Mutating an antibody against a Nocardia asteroides DUF4351 protein

The target was the DUF4351 domain-containing protein of Nocardia asteroides.

Target sequence: MSEPEALVTTADRLRAEGELRGRAEGEARGEVRGVVKTLLNQLRLKFGVVPEDVVETVRVADPDDLNRWAGQILTADTIEETLR

Starting antibody Fv, numbered sequentially along each chain: VH: QVQLQQSDAELVKPGASVKISCKASGYSGTFILLHWAKQKPEQGLEWIGYISLFLGKTKYNEKFKGKATLTADKSSSTAYMQLNSLTSEDSAVYFCKRSAIEHWGQGTTLTVSS VL: DIQMTQSPASLSVSVGETVTITCRASENIGNDLAWYQQKQGKSPQLLVYAANKLKDGVPSRFSGSGSGTQYSLKINSLQSEDFGSYYCQHDEYPIITFGGGTRLEIK

Folding the sequences together gives this model.
Amino acid sequence: MSEPEALVTTADRLRAEGELRGRAEGEARGEVRGVVKTLLNQLRLKFGVVPEDVVETVRVADPDDLNRWAGQILTADTIEETLR
Amino acid sequence: QVQLQQSDAELVKPGASVKISCKASGYSGTFILLHWAKQKPEQGLEWIGYISLFLGKTKYNEKFKGKATLTADKSSSTAYMQLNSLTSEDSAVYFCKRSAIEHWGQGTTLTVSS
Amino acid sequence: DIQMTQSPASLSVSVGETVTITCRASENIGNDLAWYQQKQGKSPQLLVYAANKLKDGVPSRFSGSGSGTQYSLKINSLQSEDFGSYYCQHDEYPIITFGGGTRLEIK
């Protein structure tokens, strides 16, 4: 971890780094949750009932998978095809 | 209609490792995600982690990192939990469960005894 | 991480009494809370999901309530088959957190 330029106590530095990291993680998590919510809503609108296993799978997926699936839903004929 | 069948009870010595299985049957979906939980005698439930058979993704409760390893065999719809460096604190019933709601395995009792 | 605090830890009551068990979350959990009953030697069985929705087949003497950070399971007119352990569960999809449990015993 890179050291800050200014002279501060070690406690001050660790506190500041923890707060910044926590806020950034919260914002990234919120963005992923938004994509998950949108994708699940689209699956429901297009295919009707979305099985619980599919809901859980979408909720744990990485952003790259989520982005790919969001595009695939436009042409997919099934939930399985969407999440391929 | 989904059933989760866990492996039989185990009696093992301290320091050993054990591998508990959980087979999902009666379900044809490809998106199986299984959670694991620990329950010590006369105590509450602790979440250990999950494994997605579809994504191959795992996540662990920090408390169990290094103690538990989750793996799966997609072709047989079976998840495995390996517990390492066993001590008497690991004596418990271990459950697998599917999703957040109601599909629990029958439990696997682990007894670690010298 | 969200903490779930369940109370009481145990309770001795008679058949016919009304019981309330509570779970308090360390932050707002948006009604993502379930209640389970567990008989000795058995797997937990779902009673209530989404804080206040009764699973089909569960007797109407069970009810769930609450919102935000505080949730309750109420059992009206206890029956002999209701004795056992009760757990609340929060699910952040995919993280699961259990309450500490409540043992409900015959007085």

All structures and binding effects described here were computed predictions, not laboratory measurements.

1. Heavy-chain Y27Q, F31P and H35E were expected to hurt binding badly. No reliable pose emerged. In the starting design, heavy-chain Phe31 lay against target Asp53, Val54, Thr57, Glu80 and Leu83, with a backbone hydrogen bond to Thr57. Losing that ring may have mattered, although three residues changed at once.

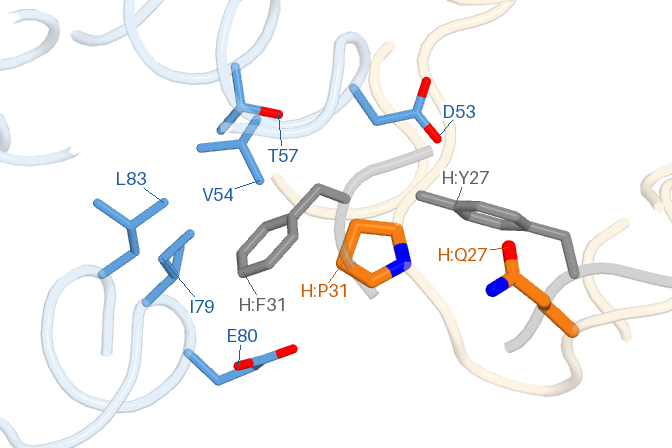
Heavy-chain F31P and Y27Q on the earlier pose near target Val54, Thr57 and Leu83, with old side chains gray, new ones orange and target residues blue. The close-ups each come from a single predicted structure, whose polar contacts are dashed; a bond that most other predictions lack is treated as absent in the text.

2. Heavy-chain I32L and L55F with light-chain P94F were also expected to hurt severely. The complex could not be modelled with confidence. Heavy-chain Leu55 had nestled against target Thr57, Ala61 and Trp69, where a bulkier ring may not have fitted.

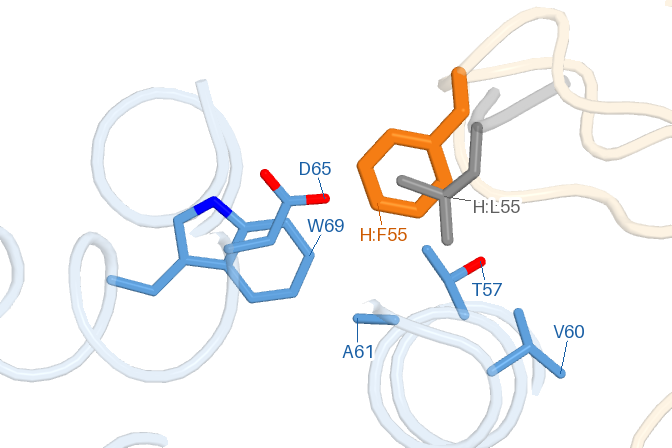
Heavy-chain L55F beside target Thr57, Ala61 and Trp69.

3. The variant with heavy-chain Y27M and R98K plus light-chain Y93G was expected to hurt binding. The pose shifted, and heavy-chain Lys98 did not reproduce arginine's salt bridge to target Asp53, despite sharing its charge. Light-chain Gly93 gave up tyrosine's packing on target Glu56 and Arg59.

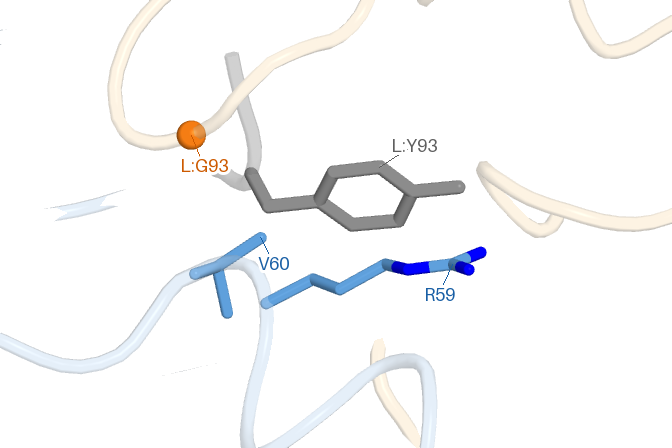
Light-chain Y93G near target Arg59 and Val60, with the old binder laid onto the new pose.

4. Combining heavy-chain F31L and Y50G with light-chain D91H was expected to hurt greatly. No dependable pose remained. The heavy chain lost two interface rings, including Tyr50 over target Val60, which perhaps outweighed any relief from removing light-chain Asp91 beside the like-charged target Glu56.

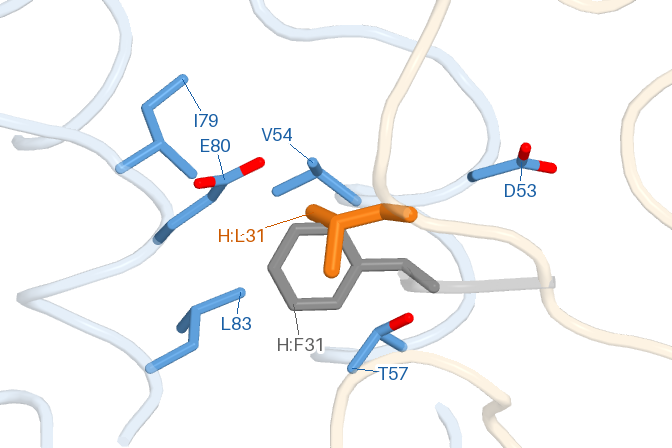
Heavy-chain F31L near target Val54, Thr57 and Leu83.

5. Heavy-chain F31Y with light-chain Y93D was expected to help, and became the working design. In a shifted pose, heavy-chain Tyr31 kept the packing on target Asp53, Val54 and Leu83 and the backbone bond to Thr57. Light-chain Asp93 only grazed target Arg59. An acid may have suited that basic neighborhood, but the contacts did not explain the gain.

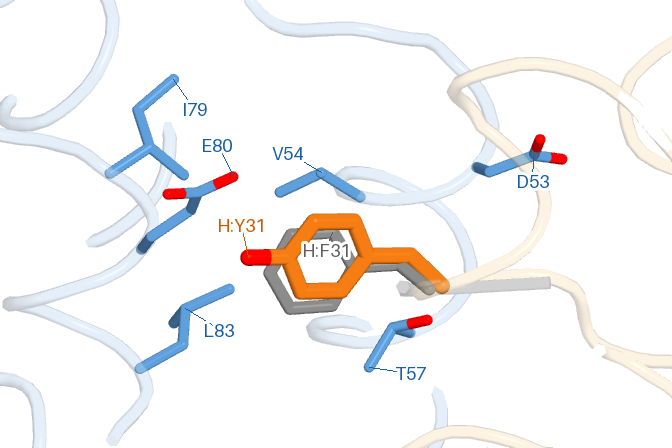
Heavy-chain F31Y near target Asp53, Val54, Thr57 and Leu83.

6. Heavy-chain Y31N and L55P plus light-chain P94E were expected to hurt considerably. The model found no convincing pose. All three original residues had packed on the target, light-chain Pro94 against its Val60, so smaller or more polar replacements probably covered this surface poorly.

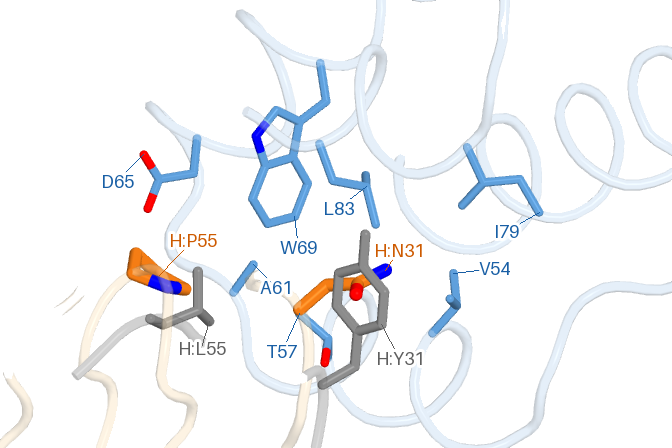
Heavy-chain Y31N and L55P near target Val54, Thr57, Trp69 and Leu83.

7. Heavy-chain I32L with light-chain D32E and E92F was expected to help, and all three mutations entered the working design. Neither light-chain position had made steady contact before. In the new pose, the longer Glu32 formed salt bridges with target Arg33 and Arg59, while Phe92 packed on Arg33, as aromatic rings often do with arginine. Heavy-chain Leu32 stayed peripheral, but heavy-chain Tyr27 and Ser99 gained hydrogen bonds to target Asp53 and Glu52, respectively.

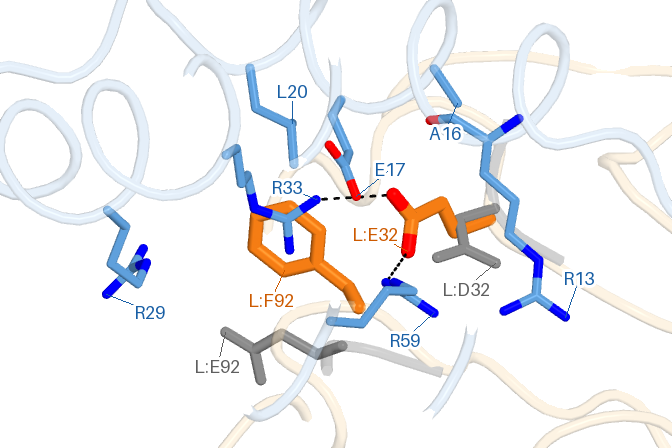
Light-chain D32E and E92F near target Arg29, Arg33 and Arg59, with the old binder laid onto the new pose.

8. Light-chain D91P and F92V were expected to hurt heavily. By now, light-chain Asp91 had held target Arg59 through a salt bridge and a backbone hydrogen bond, and proline kept neither. The smaller valine lost the packing on target Arg33. The pose moved, shedding several heavy-chain contacts too.

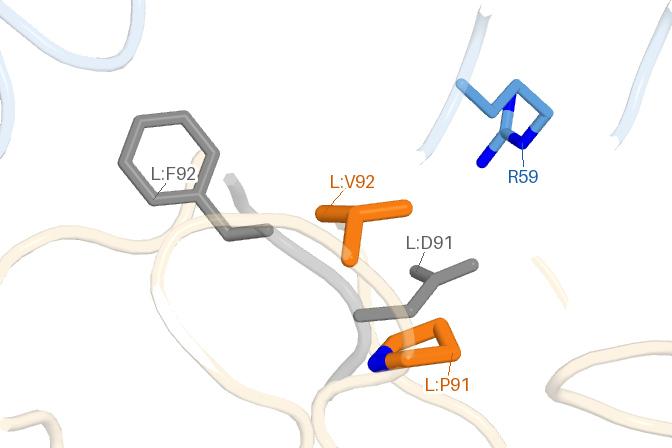
Light-chain D91P and F92V near target Arg59, with the old binder laid onto the new pose.

9. With heavy-chain Y31R and I101L and light-chain A50K, the mutations were expected to hurt. Heavy-chain Arg31 formed a salt bridge to target Asp53 but lost the contacts with Leu83 and Thr57. Meanwhile, heavy-chain Arg98 lost its own bridge to Asp53, so one ion pair merely replaced another. The other two positions made no steady contact.

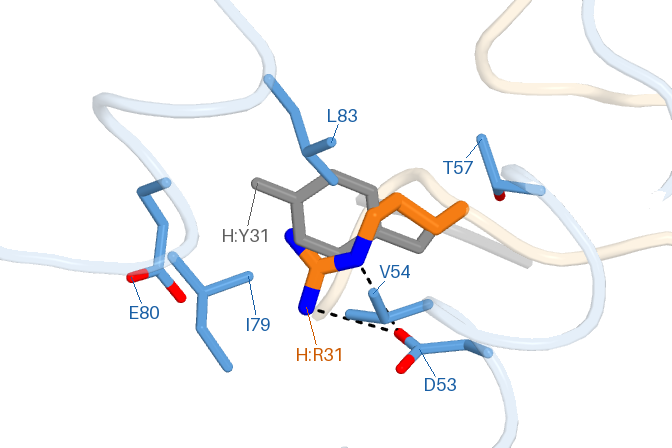
Heavy-chain Y31R near target Asp53, Thr57 and Leu83.

10. Heavy-chain L33V with light-chain G30D and D93G was expected to leave binding about the same, and was not kept. Heavy-chain Val33 still touched target Glu56 but traded Val60 for Thr57. Light-chain Asp30 gained a salt bridge to target Lys37, while light-chain Gly93 exchanged aspartate's bridge to target Arg29 for a backbone bond to Arg59. Gains and losses apparently balanced.

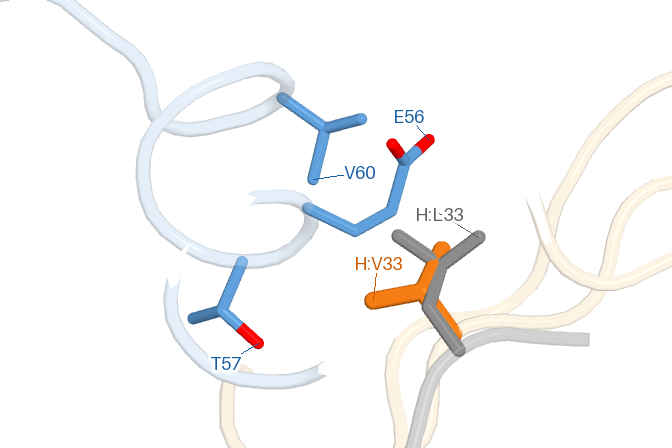
Heavy-chain L33V beside target Glu56, Thr57 and Val60.

11. Heavy-chain G26Q and Y31L together with light-chain I29T were expected to hurt sharply. Only heavy-chain position 31 was in steady contact, and leucine there retained just target Val54, losing Asp53, Thr57 and Leu83. New salt bridges elsewhere in the shifted pose did not compensate, suggesting that the broad ring mattered more.

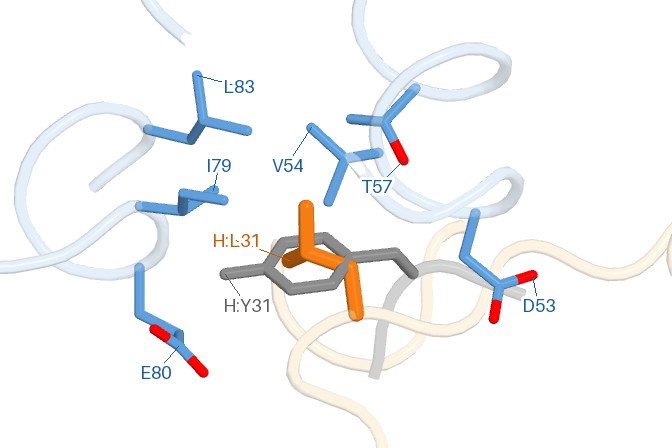
Heavy-chain Y31L near target Asp53, Val54 and Leu83.

12. The heavy-chain mutations Y27I, Y31M and F54L were expected to hurt a great deal. Each removed an aromatic ring. Ile27 lost the hydrogen bond to target Asp53, and Met31 reached target Glu80 and Leu83 but left Asp53 and Val54. Heavy-chain Leu54 touched only target Thr57, whereas phenylalanine had also covered Trp69 and Leu83.

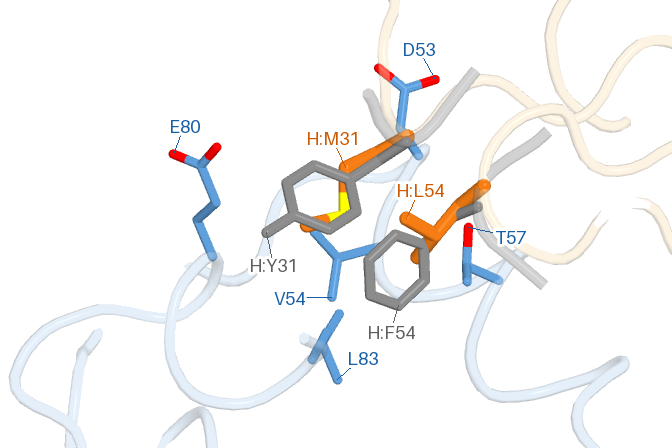
Heavy-chain Y31M and F54L near target Thr57, Glu80 and Leu83, with the old binder laid onto the new pose.

13. Heavy-chain Y27I and F54I with light-chain D93E were likewise expected to hurt badly. Light-chain Glu93 preserved the salt bridge to target Arg29, which pointed to the heavy chain as the likelier cause. There, Ile27 lost the bond to target Asp53, Ile54 missed target Trp69 and Leu83, and the unchanged Tyr31 let go of target Thr57 and Leu83.

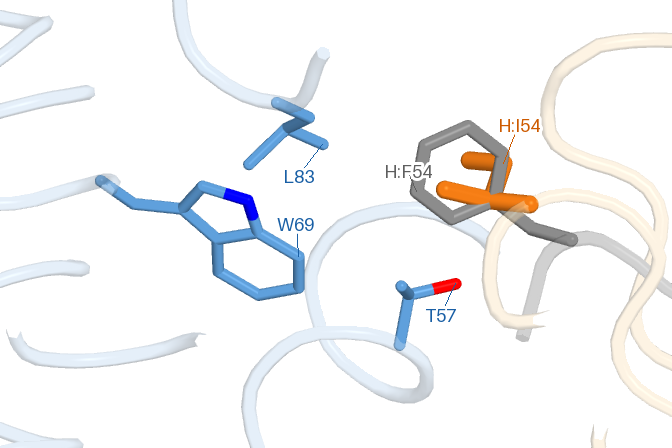
Heavy-chain F54I beside target Thr57, Trp69 and Leu83.

14. Pairing heavy-chain L33A with light-chain F92L was expected to hurt severely. Heavy-chain Leu33 had packed on target Glu56 and Val60, but alanine only brushed Glu56 and was probably too small. Light-chain Leu92 still packed on target Arg33 and added Arg29. The pose shifted, and heavy-chain Ser99 lost target Glu52.

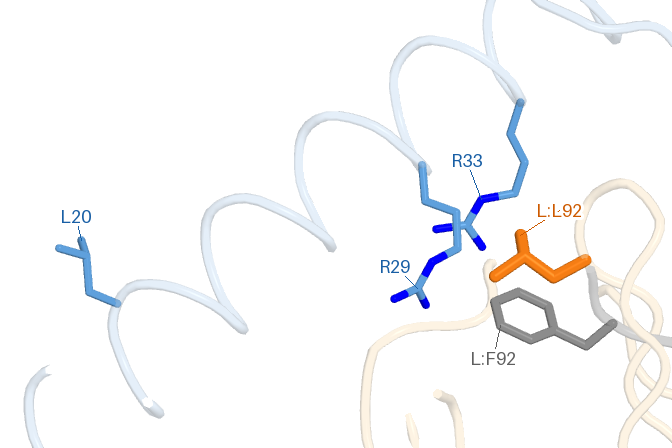
Light-chain F92L near target Leu20, Arg29 and Arg33.

15. Heavy-chain S28N, L33V and F54Y were expected to help, and were carried into the working design. Tyr54 kept a ring against target Thr57 and Leu83 and, though it no longer packed on Trp69, added a hydrogen bond to the Leu83 backbone. Heavy-chain Val33 maintained the packing on target Glu56 and Val60, while Asn28 made no steady contact. The added hydroxyl was a plausible source of the gain, but was never tested alone.

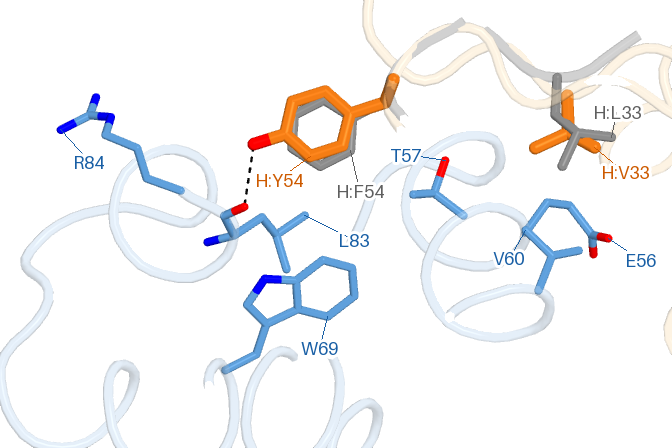
Heavy-chain F54Y and L33V near target Glu56, Thr57, Val60 and Leu83.

16. Heavy-chain L32I and L55V with light-chain P94G were expected to hurt greatly. Heavy-chain Leu55 had spanned target Thr57, Val60, Ala61 and Trp69, whereas the shorter valine reached only Trp69. The other two positions stayed marginal, although light-chain Asp91 and Phe92 lost their backbone bonds to target Arg59 and Arg33, respectively.

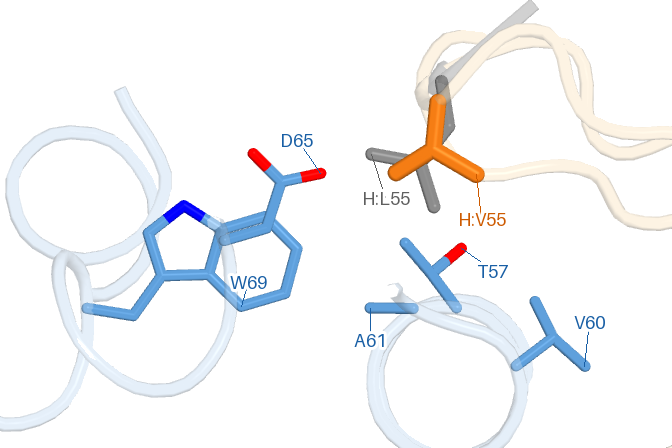
Heavy-chain L55V beside target Thr57, Val60, Ala61 and Trp69.

Variant 15 was the best overall, with a confidently modelled interface and far better predicted binding than the start. It carried heavy-chain S28N, F31Y, I32L, L33V and F54Y, and light-chain D32E, E92F and Y93D.

Final sequence: VH: QVQLQQSDAELVKPGASVKISCKASGYNGTYLVLHWAKQKPEQGLEWIGYISLYLGKTKYNEKFKGKATLTADKSSSTAYMQLNSLTSEDSAVYFCKRSAIEHWGQGTTLTVSS VL: DIQMTQSPASLSVSVGETVTITCRASENIGNELAWYQQKQGKSPQLLVYAANKLKDGVPSRFSGSGSGTQYSLKINSLQSEDFGSYYCQHDFDPIITFGGGTRLEIK

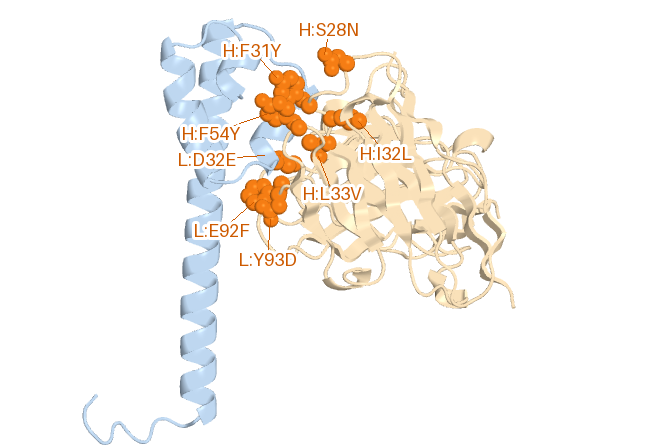
The final complex, with the target pale blue, the antibody pale orange and side chains that differ from the start as orange spheres.

The predictions favored close packing around target Val54, Thr57, Val60 and Leu83. That meant aromatic rings at heavy-chain positions 31 and 54, both tyrosine in the best design, along with heavy-chain Tyr50 over target Val60. Heavy-chain position 33 accommodated leucine or valine, while position 55 did best with leucine, which reached target Ala61 and Trp69.

Around this core, the predictions favored complementary polar groups. Heavy-chain Arg98 and Tyr27 engaged target Asp53, and heavy-chain Lys57 paired with target Asp62. Light-chain Glu27 paired with target Arg29, and light-chain Glu32 with target Arg33 and Arg59, supported by light-chain Phe92 on Arg33 and Asp91 at Arg59.

The changes to avoid were removing the heavy-chain rings, shrinking heavy-chain position 33 to alanine, and replacing heavy-chain Leu55 or light-chain Asp91 or Phe92. New salt bridges did not rescue variants that lost core packing. Because every variant combined mutations, these single-position preferences remained inferences.